The starting design is a nanobody that sits against the strands and an adjoining loop of a peptidase C-terminal archaeal/bacterial domain-containing protein from a Verrucomicrobiota bacterium. All structures and changes in binding here are predicted, not measured.

The target, possibly one domain of that protein: MREDYWGGDLGSGEKKAVRQQLFKGNEYWFWLGTEVDKAKVSVHVYDSDGKLAEEPDSWEKGHFAAAHVIPKATGSYFIIVSVEQSPEERTHWALVYGFR

The starting nanobody: QVQLQESGGGLEQPGGSLRLSCATSGVSLGIFSMGWYRQAPGKQRELVATFVLRRNADYADFVEGRFTISRDNAKNTVYLQMNGLRPEDTAVYYCHAELINEVNGIIKSYWGQGTQVTVSS

In silico complex, binder last:
Amino acid sequence: MREDYWGGDLGSGEKKAVRQQLFKGNEYWFWLGTEVDKAKVSVHVYDSDGKLAEEPDSWEKGHFAAAHVIPKATGSYFIIVSVEQSPEERTHWALVYGFR
Amino acid sequence: QVQLQESGGGLEQPGGSLRLSCATSGVSLGIFSMGWYRQAPGKQRELVATFVLRRNADYADFVEGRFTISRDNAKNTVYLQMNGLRPEDTAVYYCHAELINEVNGIIKSYWGQGTQVTVSS
Repeated sequence: MREDYWGGDLGSGEKKAVRQQLFKGNEYWFWLGTEVDKAKVSVHVYDSDGKLAEEPDSWEKGHFAAAHVIPKATGSYFIIVSVEQSPEERTHWALVYGFR
Repeated sequence: QVQLQESGGGLEQPGGSLRLSCATSGVSLGIFSMGWYRQAPGKQRELVATFVLRRNADYADFVEGRFTISRDNAKNTVYLQMNGLRPEDTAVYYCHAELINEVNGIIKSYWGQGTQVTVSS
């Protein structure tokens, strides 16, 4: 399984858009995490028209979250990474994706 | 410097109409979303209507077809047409935008000052 990743830091309530080309016929997972145990993060995926593209088994659990995407169309998607709450002023995060 | 300024609020009778406007200025970032929220006294702020990217508007269920969000890109302005007003629509209405920095992808949230809508029985 090929993996690509992104990293950065965000303050509480901040978000970052990661743009990624996704292909119809593939199945994608995006996993978001932080080492800050008390942080709350979220990841959401939108298609190029702004429609939420994630499957219902996507989940958020404290300092980890995951989005499951089975694209209805090939195109550019926005993966929105958020630090919802954190005890840290800046929270370092990592986003990894895989597909099959 | 990004600024959002609402106007068009006021006092109206049940069944009446109001049109809210949100003028934007200082926008050098890509717009991810724009829309309207409202907050009644003692209640949490709640979404009314929003655009995300190029998608047609999404509305909260309580709107029930009575409100329409629209935009005029030439004037950098977003509107909320409010018809069939009810006393429970009484609230401060806030314009909200999320803007993407095209260099680093960071999204920042911006709020207007709010405009009061009052619907008297």

Numbering runs sequentially along each chain, without an antibody scheme. The nanobody's CDR3 lies along target strand residues K15 to A17, pairing backbone with backbone. CDR2 meets the target's Y46, F78 and loop around D49, while F32 of CDR1 rests on target Y46 and I80. This nanobody is the first working design, the best so far, on which mutations are made.

The first candidate carries G105D, at a CDR3 glycine whose backbone hydrogen-bonds to that of target A17. Set against the working design, it is predicted to bind far worse. No reliable pose emerges. A plausible reading is that this close backbone pairing leaves no room for a side chain.

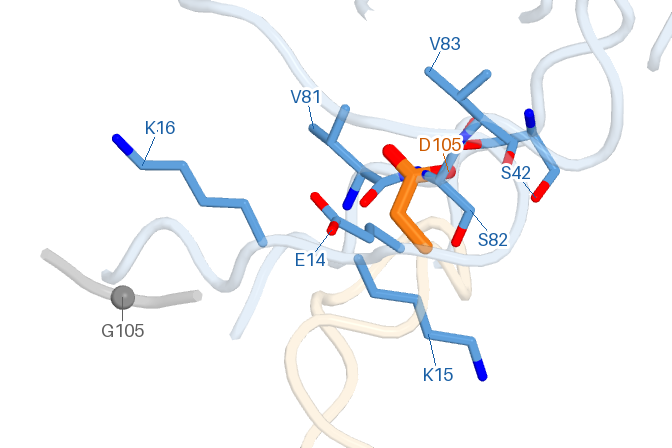
G105D overlaid on the earlier pose, with the old residue gray, the new orange and target residues, including K15 and K16, blue. Only one of the repeated predictions is pictured each time, with dashes for its possible hydrogen bonds; some don't hold up in repeat predictions, and the text doesn't count them.

L53F and I107G come together. In CDR2, L53 touches target D49, G50 and F78; in CDR3, I107 pairs with the backbone of target K15 and lies against K15, A17 and I80. With both introduced, predicted binding declines sharply. The complex has no settled arrangement. Lost hydrophobic packing at 107, added bulk at 53, or both may be responsible.

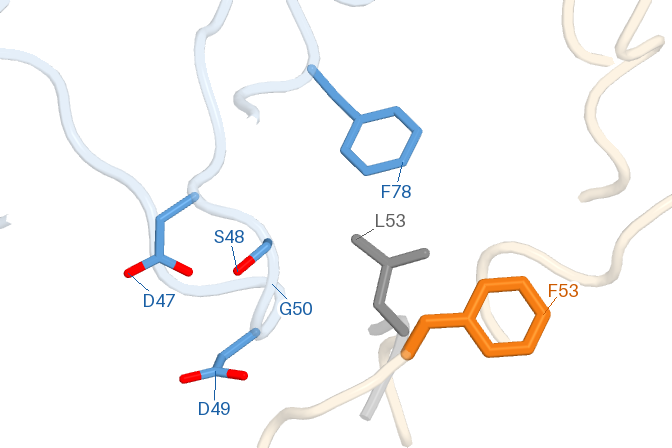
L53F overlaid on the earlier pose, near target D49, G50 and F78.

E98G removes the CDR3 carboxylate that forms a salt bridge with target K15. It is expected to impair binding severely. The nanobody cannot be placed with confidence, which suggests that the charge pair helps anchor it, although glycine may also loosen the loop.

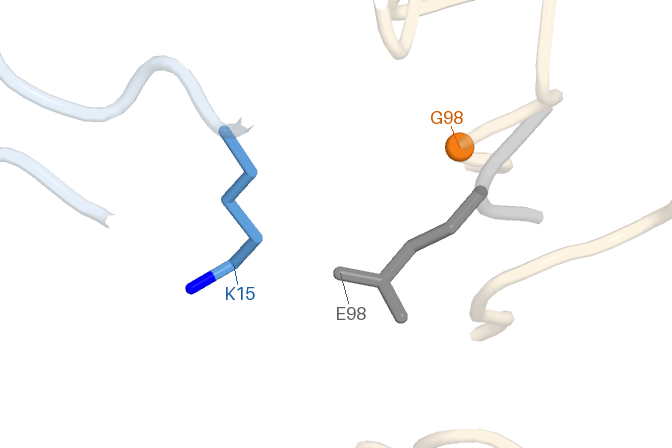
E98G beside target K15.

L53D puts an acid in place of the leucine lying against target D49, G50 and F78. The candidate is modelled as a much weaker binder. Its pose is uncertain, but a carboxylate would probably suit neither the target's aromatic F78 nor its like-charged D49.

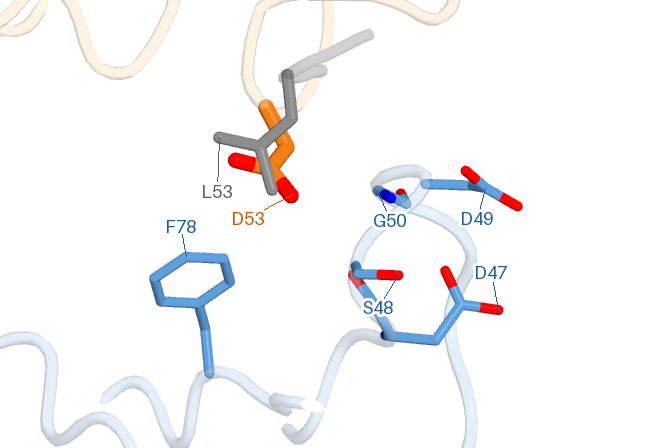
L53D with target D47 to G50 and F78.

G105V gives a branched, uncharged side chain to the glycine paired with target A17. Compared with the working design, its computed binding is far inferior. No dependable pose is found. Since valine fares like aspartate, the likely problem is bulk or backbone geometry rather than charge.

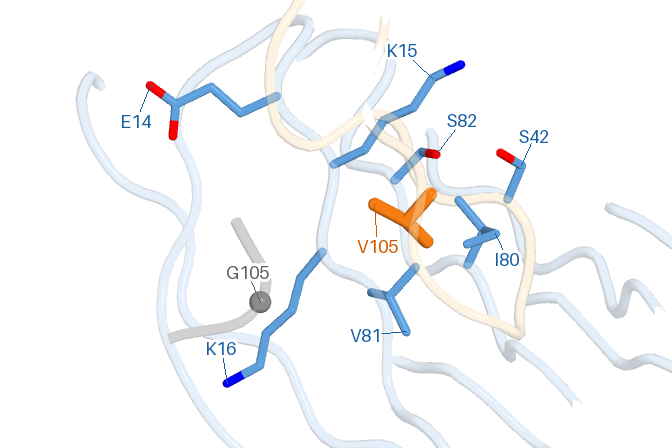
G105V overlaid on the earlier pose, near target K15, K16 and V81.

R55K and K108R exchange one basic residue for another at two sites. In CDR2, R55 bonds backbone to backbone with target D49 and touches G50; K108 in CDR3 has no steady partner. When both enter the working design, predicted binding improves, and both are kept. K55 retains the backbone bond and adds a salt bridge to target D49, while R108 only grazes target E14. The new bridge is the more obvious explanation, but neither mutation is tested alone.

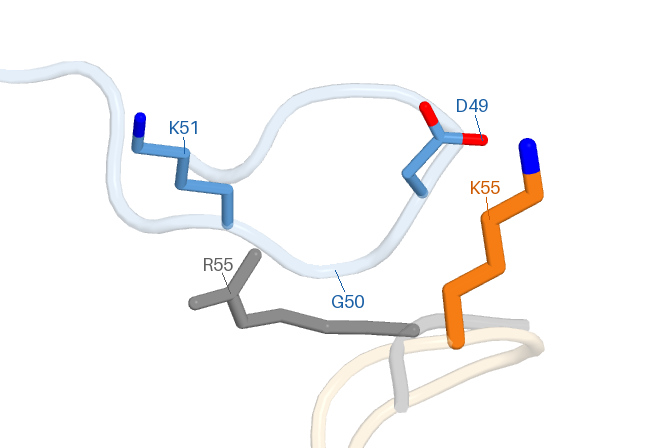
R55K beside target D49, G50 and K51.

V52I enlarges a CDR2 valine resting on target Y46 and G50, while K55G removes the lysine bridged to target D49. Together they are expected to make little difference to binding, and neither is kept. I52 has the same partners, but G55 merely brushes target D49, losing both the bridge and the backbone bond. Either these are dispensable or the isoleucine offsets their loss.

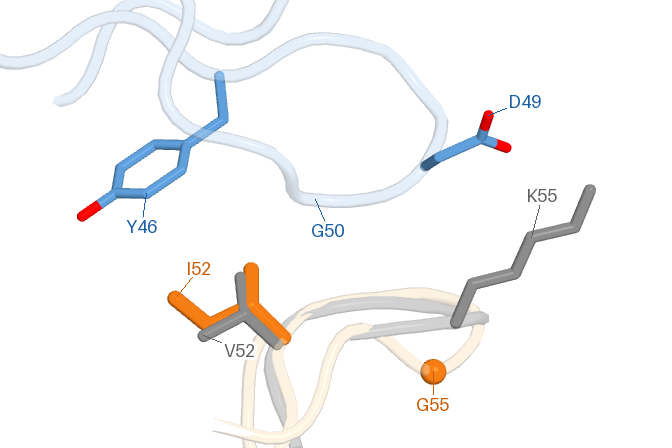
V52I and K55G with target Y46, D49 and G50.

L53R brings a long, positive side chain to the leucine now touching target G50 and F78. In the prediction, the candidate behaves as a severely compromised binder. It finds no convincing pose. With both charges disfavored, this site appears to need nonpolar packing.

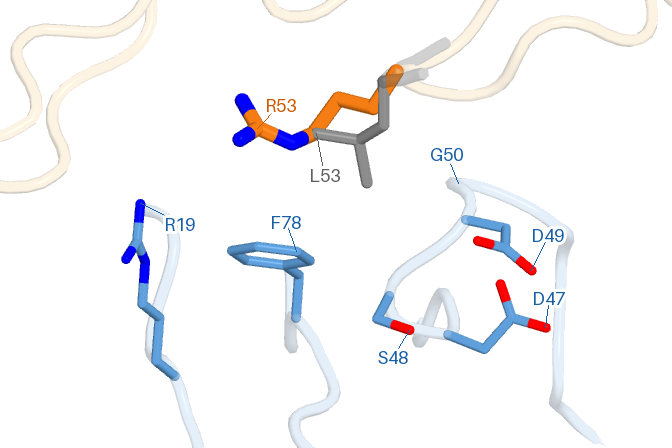
L53R near target R19, D49 and F78.

D58V replaces a CDR2 aspartate that has no steady contact with the target. Set against the working design, it shows superior predicted binding and is carried forward. V58 makes no lasting contact either, so the contacts do not explain the gain.

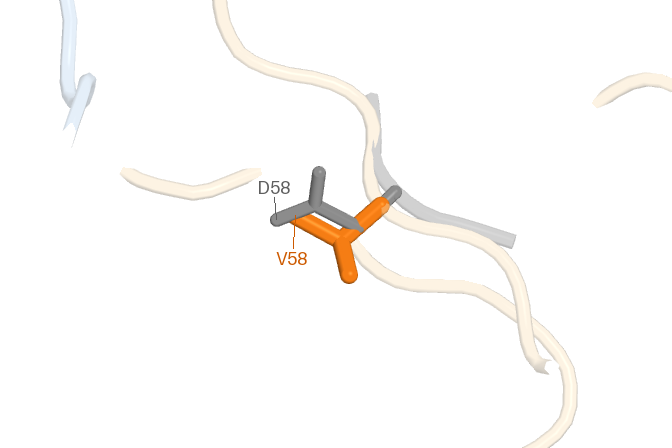
D58V, with no target residue close enough to draw.

R54L changes a CDR2 arginine that bonds to target S48 and D49 in the starting design but by now only skims them. When it is introduced, computed binding improves, and the leucine stays. L54 has no steady contact itself, but its neighbors shift. Binder L53 now touches target S48 and binder K55 hydrogen-bonds to the S48 backbone, while K55 and its neighbor N56 lose their backbone bonds to target D49. The gain may come from this reseating of the loop.

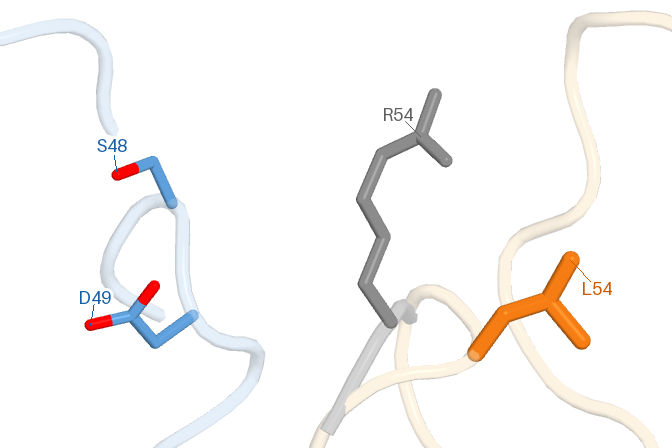
R54L beside target S48 and D49.

I100M and G105E alter two CDR3 residues: the isoleucine lying on target A17 and F78, and the glycine bonded to A17. The pair is expected to impair binding greatly. No trustworthy pose results. The earlier mutations at 105 make glutamate the suspect, leaving the effect of methionine unknown.

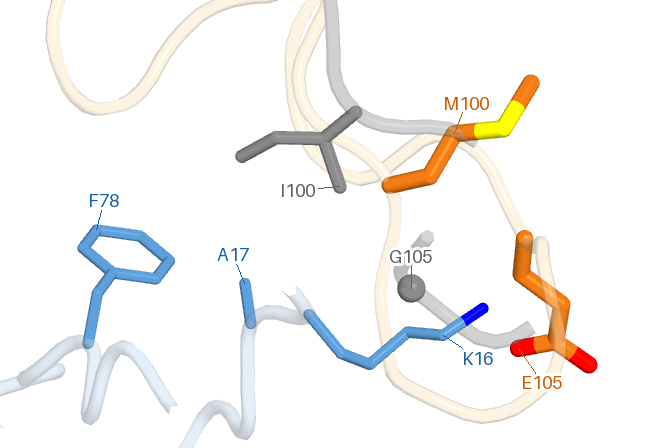
I100M and G105E with target K16, A17 and F78.

I107L moves the branch point of a residue that covers target K15, A17 and I80 and pairs with the K15 backbone. The candidate is modelled as roughly equivalent to the working design, which keeps isoleucine. L107 preserves the backbone bond and touches target K15, K16 and A17, though not I80. A similar aliphatic group apparently serves about as well.

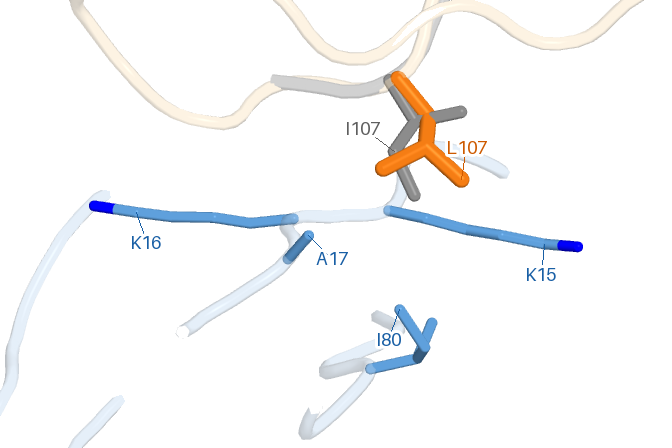
I107L with target K15, K16, A17 and I80.

G105E is next made alone, at the glycine paired with target A17. Against the working design, its predicted binding is far inferior. Again the pose is unresolved. Glutamate thus suffices for a large loss without I100M, and the position probably needs glycine's small size or conformational freedom.

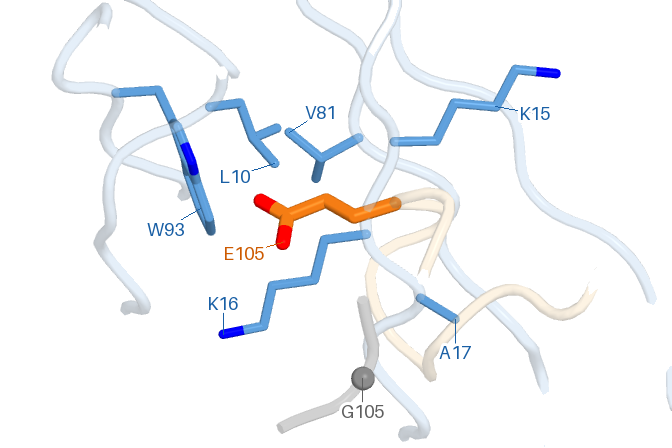
G105E overlaid on the earlier pose, near target K15, K16, A17 and W93.

F32Y adds a hydroxyl to the CDR1 ring resting on target Y46 and I80. With this change, modelled binding declines steeply. Y32 still touches both residues, so the contacts do not account for the loss. One possibility is the cost of burying a polar group on a hydrophobic patch.

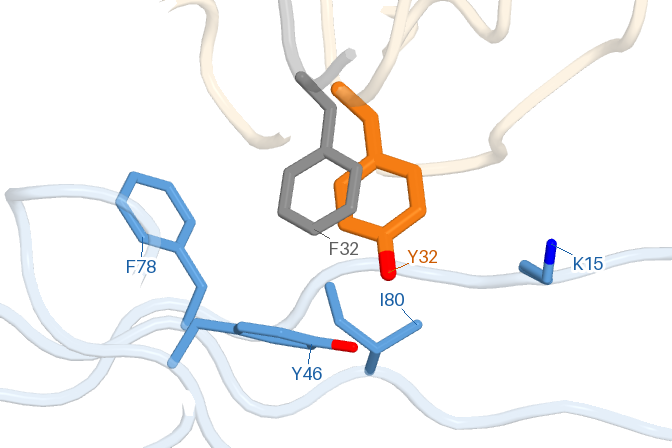
F32Y among target K15, Y46, F78 and I80.

F32R trades the same ring, against target Y46 and I80, for a flexible cation. It is predicted to impair binding badly. No clear pose remains, consistent with a patch that poorly accommodates polar groups.

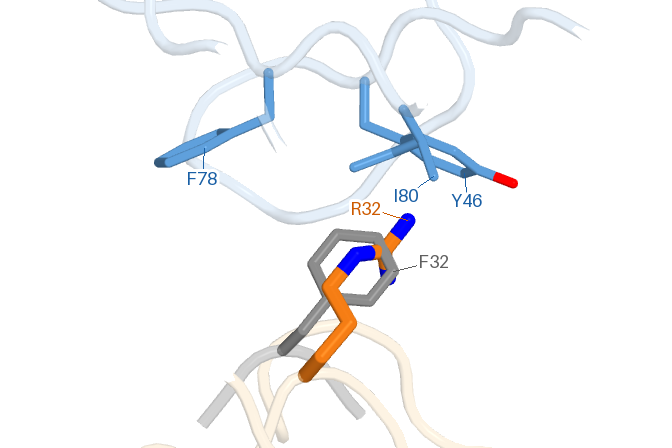
F32R with target Y46, F78 and I80.

L29D changes a CDR1 leucine with no steady target contact, and V52I again enlarges the valine on target Y46 and G50. The candidate behaves in the computation as an improved binder and becomes the working design. D29 gains no steady partner and I52 keeps those of valine. A snugger fit at 52 or a more polar surface at 29 could help, but neither mutation can be credited separately.

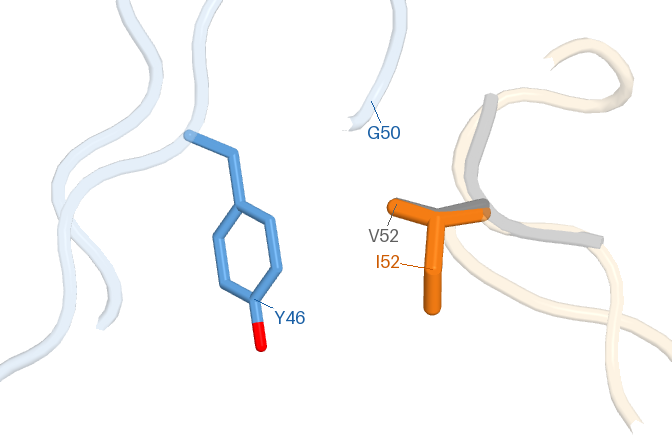
V52I beside target Y46 and G50.

N104T replaces a CDR3 asparagine whose backbone hydrogen-bonds to target K16. Its predicted binding is essentially indistinguishable from that of the working design, so asparagine stays. T104 makes the same bond, which presumably depends little on the side chain.

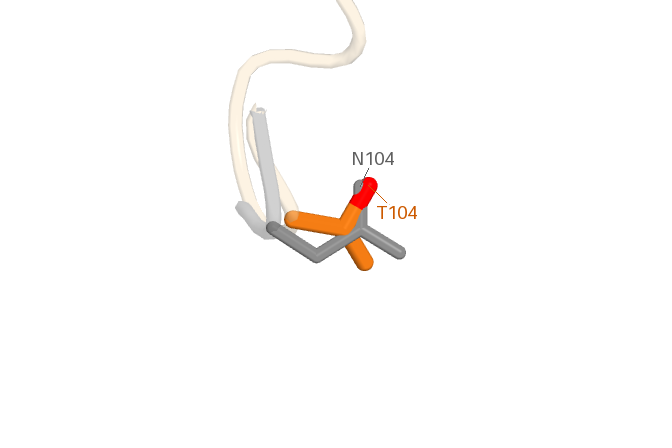
N104T, with no target residue near enough to show.

F32I and N104H change both the ring on target Y46 and I80 and the asparagine bonded to target K16. When they are introduced, computed binding declines sharply, and neither is kept. H104 retains the backbone bond. I32, however, leaves its former partners for target F78, which binder I100 no longer touches. This points toward position 32, although histidine may share the blame.

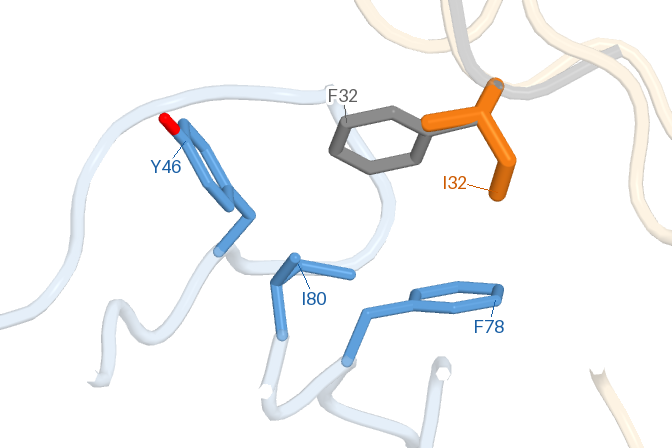
F32I with target Y46, F78 and I80.

The best design overall carries L29D, V52I, R54L, R55K, D58V and K108R. It is predicted to bind far better than the starting nanobody, with a confidently modelled interface.

Its sequence: QVQLQESGGGLEQPGGSLRLSCATSGVSDGIFSMGWYRQAPGKQRELVATFILLKNAVYADFVEGRFTISRDNAKNTVYLQMNGLRPEDTAVYYCHAELINEVNGIIRSYWGQGTQVTVSS

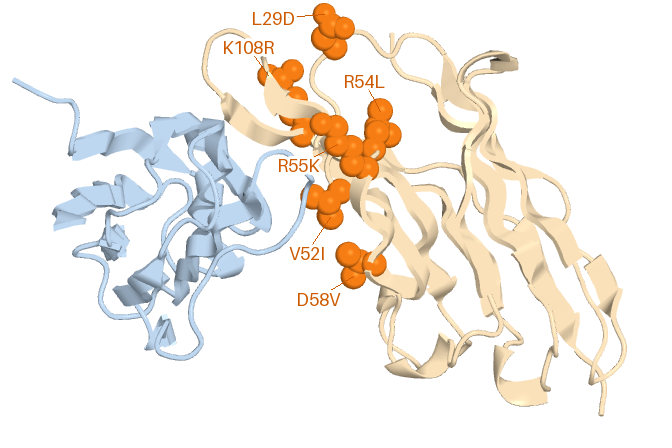
The final complex, with the target pale blue, the binder pale orange and side chains that differ from the start as orange spheres.

The predictions favor a binder whose CDR3 pairs with the target strand from K15 to A17. That calls for glycine at 105, glutamate at 98 opposite target K15, and isoleucine or leucine at 107. Position 104 bonds through its backbone and accepts asparagine or threonine. The target's hydrophobic patch of Y46, F78 and I80 is best covered by phenylalanine at 32 and leucine at 53, alongside isoleucines at 52 and 100. Lysine at 55 complements target D49, though it is not shown to be essential, and leucine at 54 and valine at 58 are favored without steady contacts of their own. The predictions argue against adding a side chain at 105, placing either charge at 53, stripping the side chain from 98, or replacing the phenylalanine at 32, even with tyrosine.